Minibinder variants against a Rhizobium PLAT/LH2 domain-containing protein

The binder covered a patch of strands and adjoining loops on a PLAT/LH2 domain-containing protein from Rhizobium, where tryptophan, phenylalanine and leucine side chains lay among polar ones. All structures were predicted, and effects on binding were computed from those models rather than measured.

Target sequence: MKKHVLALMAVLAIYAHIAKMTPAFAADAACSSIRAMVDKFNATPRIRVVGTDYLGTTHFTTLYVDTKQWWHNDSGPWHIKPRQYSKPSNIESCEHLGSETIDGVQTEIWSYHHLSYQQVDNFKSWISVDTGLPIKSHFKWVRPKDFVEGDVTYTYGPDIKDPV

Starting binder, 88 residues: MSMEEELEEILEVVSEFADNDPSDDDYVEAFEKVFAVLHKAAKSGSREAKQLFGEVAQYYSHQEQKDAFKAMRVLIREALREIRERKR

Folding the sequences together gives this model.
């Protein structure tokens, strides 16, 4: 009698542990498509990202040119650094929102968080079915705070070169 | 509070960190103070605040935090000089 009760309680504790961990595993599995997109983005040598934030008239550009990363606001000088690659493990909270055709490009729409050092961004991205790469995103800062929100568009290809 | 007074306030915060190499948590706290001032001023329509906000946001987004305070100090001083030159 007492031995059977103890064994049952141990089994329930194991189930409770597994149940508490299940949402984390499900969220991770839900991100497999976005993690595949990140891998493809990292492997794409030439990328232009152009955006605006909703607060101001600031237009910003980031260029990935092989192993280099250039950035500037349109009114400012170009800056250069080694290309920063995103880790697939820094993608969280993925949700498929639907699909949309934009100018003849069929896309799947996803929401996710992207973590990078001390910054957390929420993205809504339109990902091309044909390329597996985003064509546009809406972004909003979560950390440090929701000070920045805006839109970006992405273009790809060998015409993207060092700007100076 | 005027844009000049707000810029003077954040210049003190930024100047403290410009000559140091603070921790990542110190960077986040200092950037939040700067963003709070510039965000308020940018929402009021200040062109100078919008331009500075955009520069600071790009330094933060590209994770150039350790050089950002030196850049912020220069930009805030330039913005203050321009405001003062327009007065009377």
């Amino acid at each position: 009698m007492k031995k059977h009760v103890l064994a049952l309680m141990a089994v329930l504790a194991i189930y409770a542990h597994i149940a508490k961990m299940t949402p984390a595993f499900a969220a991770d599995a839900a991100c497999s498509s976005i993690r595949a997109m990140v891998d493809k983005f990292n492997a794409t040598p030439r990328i232009r990202v152009v955006g605006t934030d909703y607060l101001g008239t600031t237009h910003f550009t980031t260029l990935y040119v092989d192993t280099k990363q250039w950035w500037h606001n349109d009114s400012g000088p170009w800056h250069i650094k080694p290309r920063q690659y995103s880790k697939p493990s820094n993608i969280e909270s993925c949700e498929h929102l639907g699909s949309e055709t934009i100018d003849g490009v069929q896309t799947e729409i996803w929401s996710y968080h992207h973590l990078s050092y001390q910054q957390v961004d929420n993205f809504k991205s339109w990902i091309s079915v044909d390329t597996g790469l985003p064509i546009k995103s809406h972004f909003k800062w979560v950390r440090p705070k929701d000070f920045v929100e805006g839109d970006v568009t992405y273009t790809y290809g060998p015409d993207i070169k060092d700007p100076v | 509070m005027s844009m000049e007074e707000e810029l003077e306030e954040i210049l003190e915060v930024v100047s403290e960190f410009a000559d140091n190499d603070p921790s990542d948590d110190d960077y986040v706290e200092a950037f939040e103070k700067v963003f709070a001032v510039l965000h308020k001023a940018a929402k009021s329509g200040s062109r100078e605040a919008k331009q500075l906000f955009g520069e600071v946001a790009q330094y933060y987004s590209h994770q150039e935090q350790k050089d950002a305070f030196k850049a912020m100090r220069v930009l805030i001083r330039e913005a203050l000089r321009e405001i003062r030159e327009r007065k009377r």

Each variant was built on the running best, initially the starting binder, and ranked against it. All changes were to binder residues.

1. Binding was evaluated for F53Y+H62Y+Q63L, which was predicted to hurt it. On helix 3, Y53 kept the contacts with target L55, F147 and V148 and added a hydrogen bond to the F147 backbone. Loop residue L63 reached target W71. Y62 retained target T62 and W71 but lost the backbone hydrogen bond to K81. That loss may have outweighed the additions, although no change was isolated.

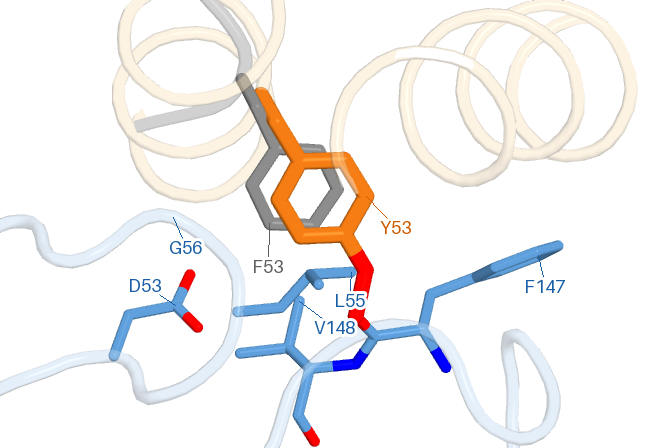
F53Y near target L55, F147 and V148, with the old side chain gray, the new one orange and target residues blue. Throughout, dashed lines are the polar contacts of just the one model drawn; the discussion ignores those that don't recur across predictions.

2. F35D was a large predicted regression from the running best. F35, on helix 2, had rested against target W141 and F147, and the variant could not be placed reliably on the target. Aspartate probably failed because it removed aromatic packing and put a charge against a nonpolar surface.

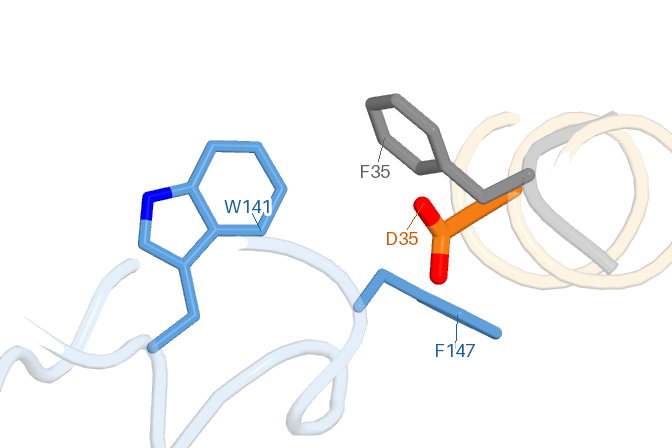
F35D laid onto the earlier design's pose, beside target W141 and F147.

3. K50R+A57P+Q65Y was a large loss for predicted binding, with no dependable pose. A57 had sat against target W141, while K50 only grazed the target and Q65 had no lasting contact. Proline within helix 3 was the likeliest cause, since it lacks the amide hydrogen that helical hydrogen bonding requires.

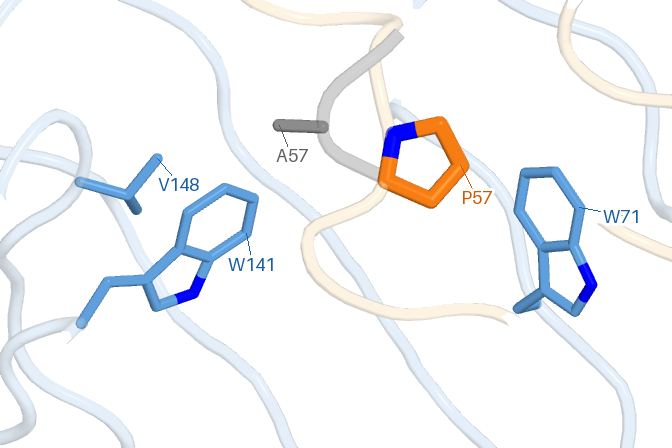
A57P laid onto the earlier design's pose, near target W71, W141 and V148.

4. The bottom line on E32Y+Y59M+Y60M was poorer predicted binding. Y32 traded contact with target K145 for a hydrogen bond to R143, and M59 stayed on target W71. M60, however, lost the tyrosine's contacts with target Q119, W141 and P144, and the binder shifted. The ring at position 60 had plausibly helped hold it in place.

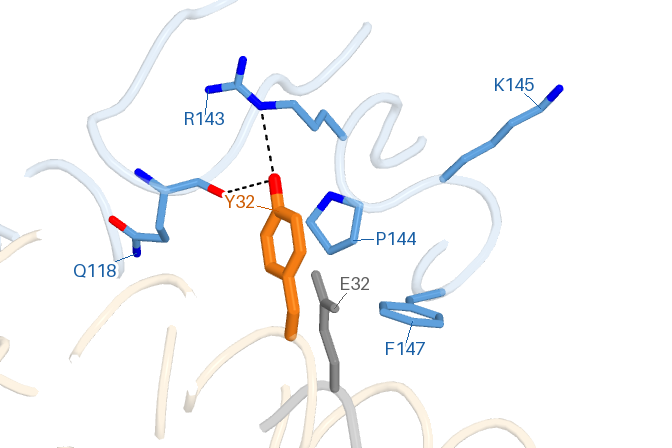
E32Y beside target R143, P144 and K145.

5. Under E32A, modelled binding was essentially unaffected, and the change was not kept. The helix 2 glutamate had lain against target P144 and K145, whereas alanine only brushed P144 and F147. New contacts elsewhere, including binder Y27 with target Q118, may have compensated.

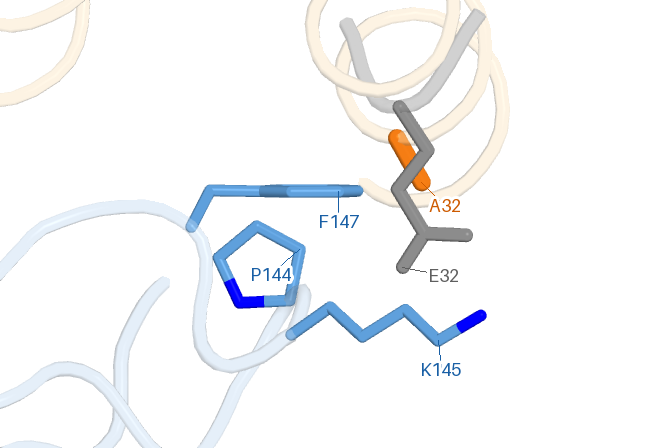
E32A beside target P144, K145 and F147.

6. When H62I was applied, predicted binding went down. Histidine had hydrogen-bonded to target T62, leaned on W71 and made a backbone hydrogen bond to K81. Isoleucine kept none of these, and the pose moved. The site appeared to suit a flat, polar ring better than a branched hydrocarbon.

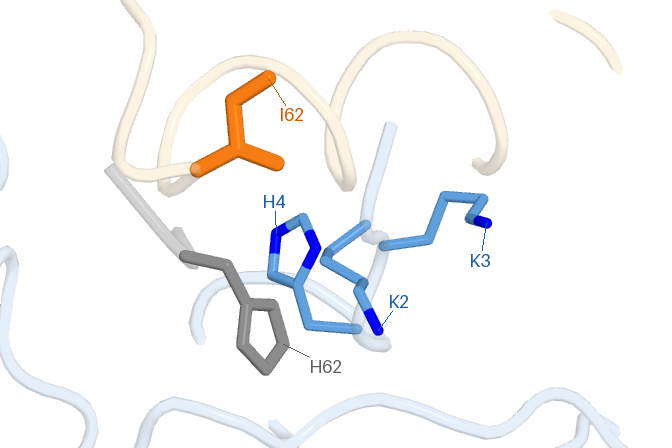
H62I with the old binder laid onto the new pose, showing target K2, K3 and H4.

7. Binding was evaluated for E32L+G54N+S61N, which hurt it badly in the prediction. No reliable complex emerged. The G54 backbone had hydrogen-bonded to target N73, so asparagine may have crowded a close approach by helix 3. Effects at E32, formerly against target P144 and K145, or at the lightly engaged S61 could not be excluded.

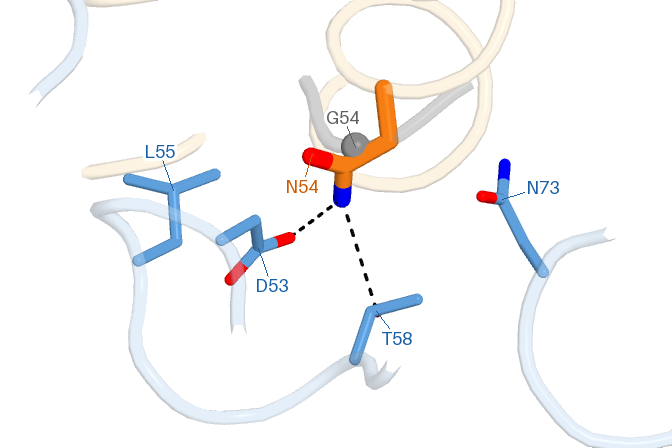
G54N near target D53, L55, T58 and N73.

8. P22Y+K50R+Q63L was a predicted improvement on the running best, and all three changes were carried forward. R50 settled against target L55 and G56, where lysine had made only glancing contact. L63 met target W71 and formed a backbone hydrogen bond to Q118, whereas glutamine had merely skimmed Y117. Loop position 22 had no stable contact before or after. Binder D25 also gained a salt bridge to target R143. Fuller packing at positions 50 and 63 probably helped, though neither was tested alone. Both changes had appeared in losing combinations, so a poor variant did not condemn each of its parts.

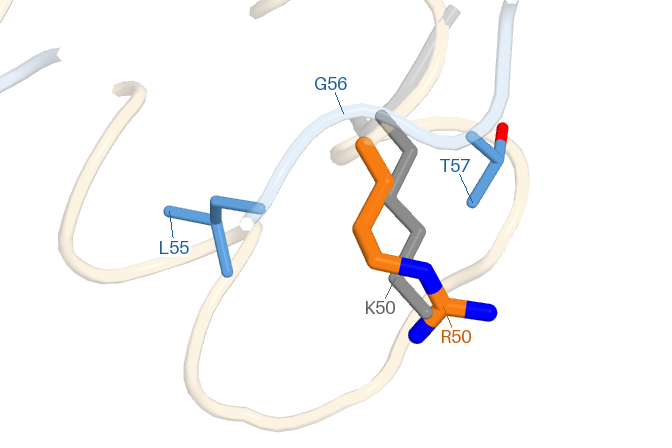
K50R beside target L55, G56 and T57.

9. E32D+Q51M+Q58M was a large loss for computed binding. The shorter D32 largely withdrew from target P144, K145 and F147, and the salt bridge from binder D25 disappeared. M51 remained peripheral, and M58 kept glutamine's contacts with target F60, W71 and N73. Since alanine had been tolerated at position 32, shortening alone seemed an insufficient explanation.

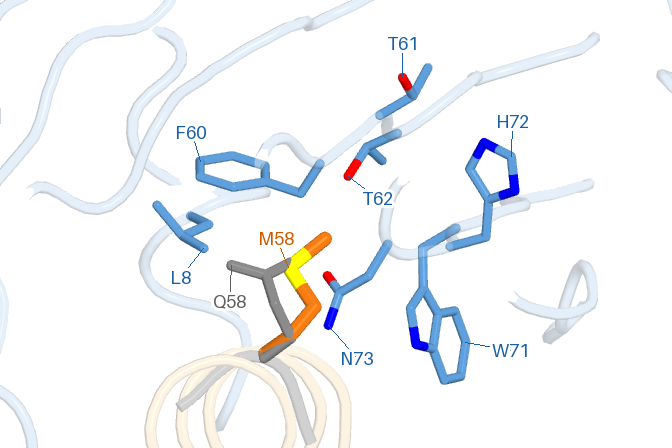
Q58M among target F60, W71 and N73.

10. The bottom line on G54A was poorer modelled binding. Glycine now lay only loosely by target D53 and N73, while alanine touched T58 and made a backbone hydrogen bond to N73. However, binder A42 lost target L55, and binder F53 lost target F147. Even a methyl group here may have disturbed neighbouring packing.

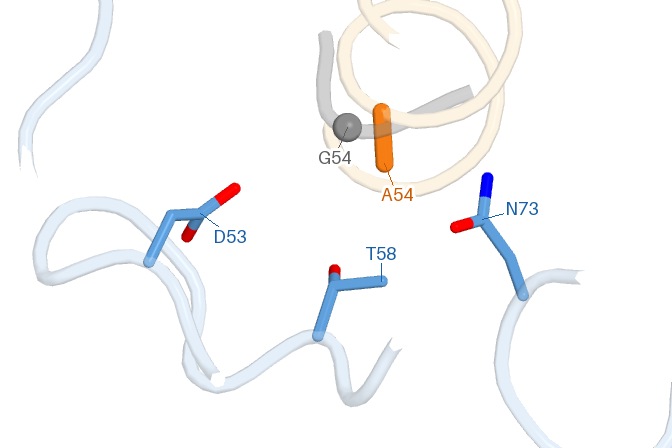
G54A near target D53, T58 and N73.

11. Under A36G, predicted binding was better, and the change joined the running best. Alanine on helix 2 had pressed against target F147, which glycine scarcely reached, and binder H39 lost contact with target L55. The contacts did not explain the gain, although extra room for F147 was one possibility.

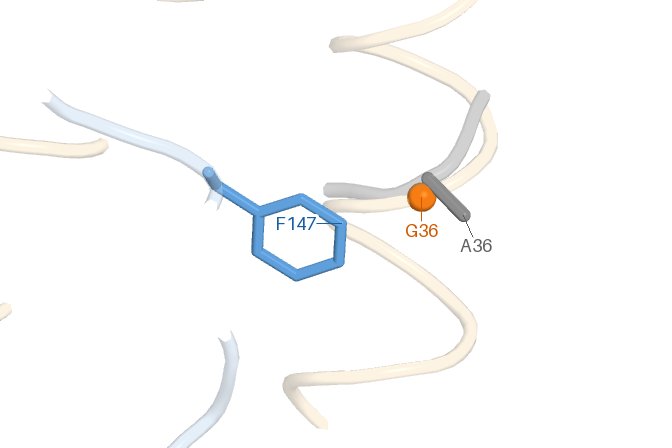
A36G beside target F147.

12. When F31M+S61W+H62M was applied, predicted binding fell sharply. M31, on helix 2, lost phenylalanine's contacts with target W141 and P144. W61 exchanged serine's hydrogen bond to target Q119 for one to D121 and lay against F139 and W141. M62 kept target W71 and K81 but lost the hydrogen bond to T62. The added tryptophan surface apparently could not offset these losses, and its bulk may itself have been costly.

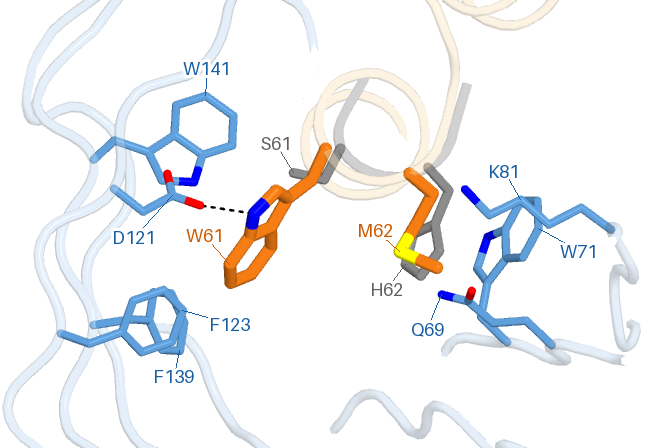
H62M and S61W near target W71, K81, D121, F139 and W141.

13. Binding was evaluated for F31Q+K43E+L63F, which was predicted to hurt it greatly. Q31 hydrogen-bonded to target Q119 and kept P144 but lost W141. E43 stayed against target L55, and F63 contacted target W71 in place of a backbone hydrogen bond to Q118. Binder E32 gained a salt bridge while D25 lost its own. As in variant 12, removing the F31 ring was a plausible but unisolated cause.

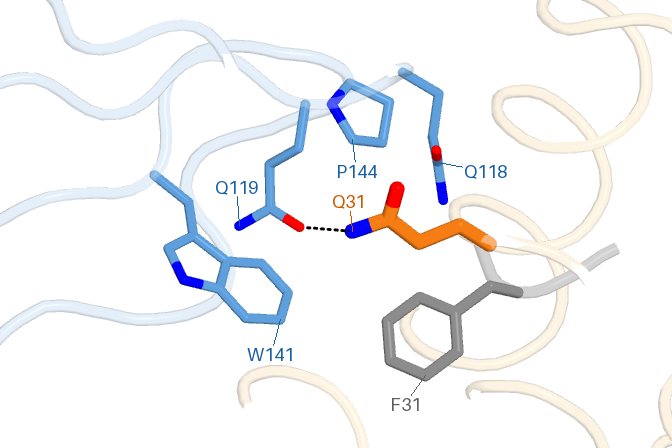
F31Q near target Q118, Q119, W141 and P144.

14. S61A was a predicted regression from the running best. Removing the hydroxyl on helix 3 abolished a hydrogen bond to target Q119. A new one between binder E64 and target Y117 seemingly did not make up for it.

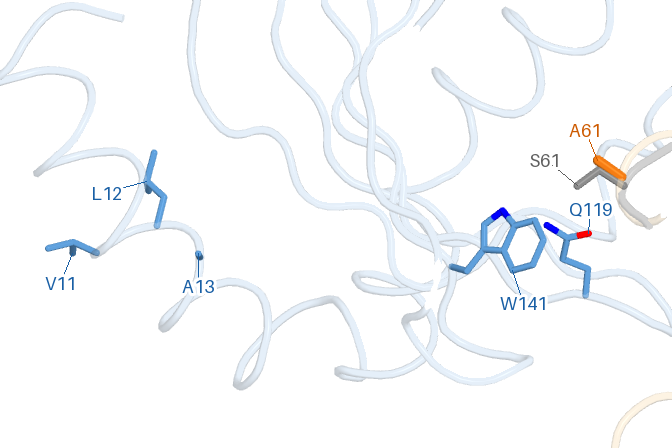
S61A near target Q119 and W141.

15. Y59L+L63Q+Q65Y was about binding-neutral in the prediction and was not kept. L59 retained target W71 but lost tyrosine's packing and hydrogen bond with H79. Q63 hydrogen-bonded to target Q84 and Q118, while Y65, on helix 4, kept target Q118 but lost Y117. Binder D25 swapped its salt bridge for hydrogen bonds to target Y117. Gains and losses may have cancelled.

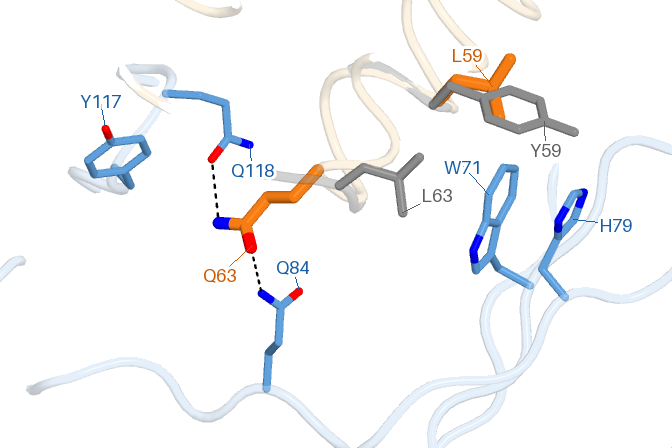
L63Q and Y59L near target W71, H79, Q84 and Q118.

The overall best was variant 11, which carried P22Y+A36G+K50R+Q63L and ranked far above the start in predicted binding, with a confidently modelled interface.

Final sequence: MSMEEELEEILEVVSEFADNDYSDDDYVEAFEKVFGVLHKAAKSGSREARQLFGEVAQYYSHLEQKDAFKAMRVLIREALREIRERKR

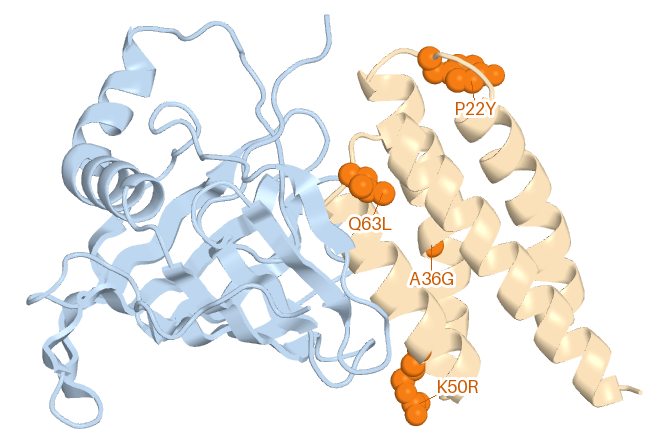
The final complex, with the target pale blue, the binder pale orange and side chains differing from the start as orange spheres.

The predictions favored aromatic binder residues F31, F35, F53 and Y60 over the nonpolar surface formed by target W141, P144, F147 and V148. Around these, they favored a small hydroxyl at binder position 61 for target Q119, and histidine at 62 for target T62, W71 and K81. The best design also set binder R50 against target L55, the L63 backbone by target Q118 and acidic D25 opposite target R143. Glycine was preferred to alanine at binder positions 36 and 54, while position 32 tolerated alanine. The predictions disfavored aspartate at 35, isoleucine at 62, and combinations that placed proline in helix 3 or removed the rings at 31 or 60.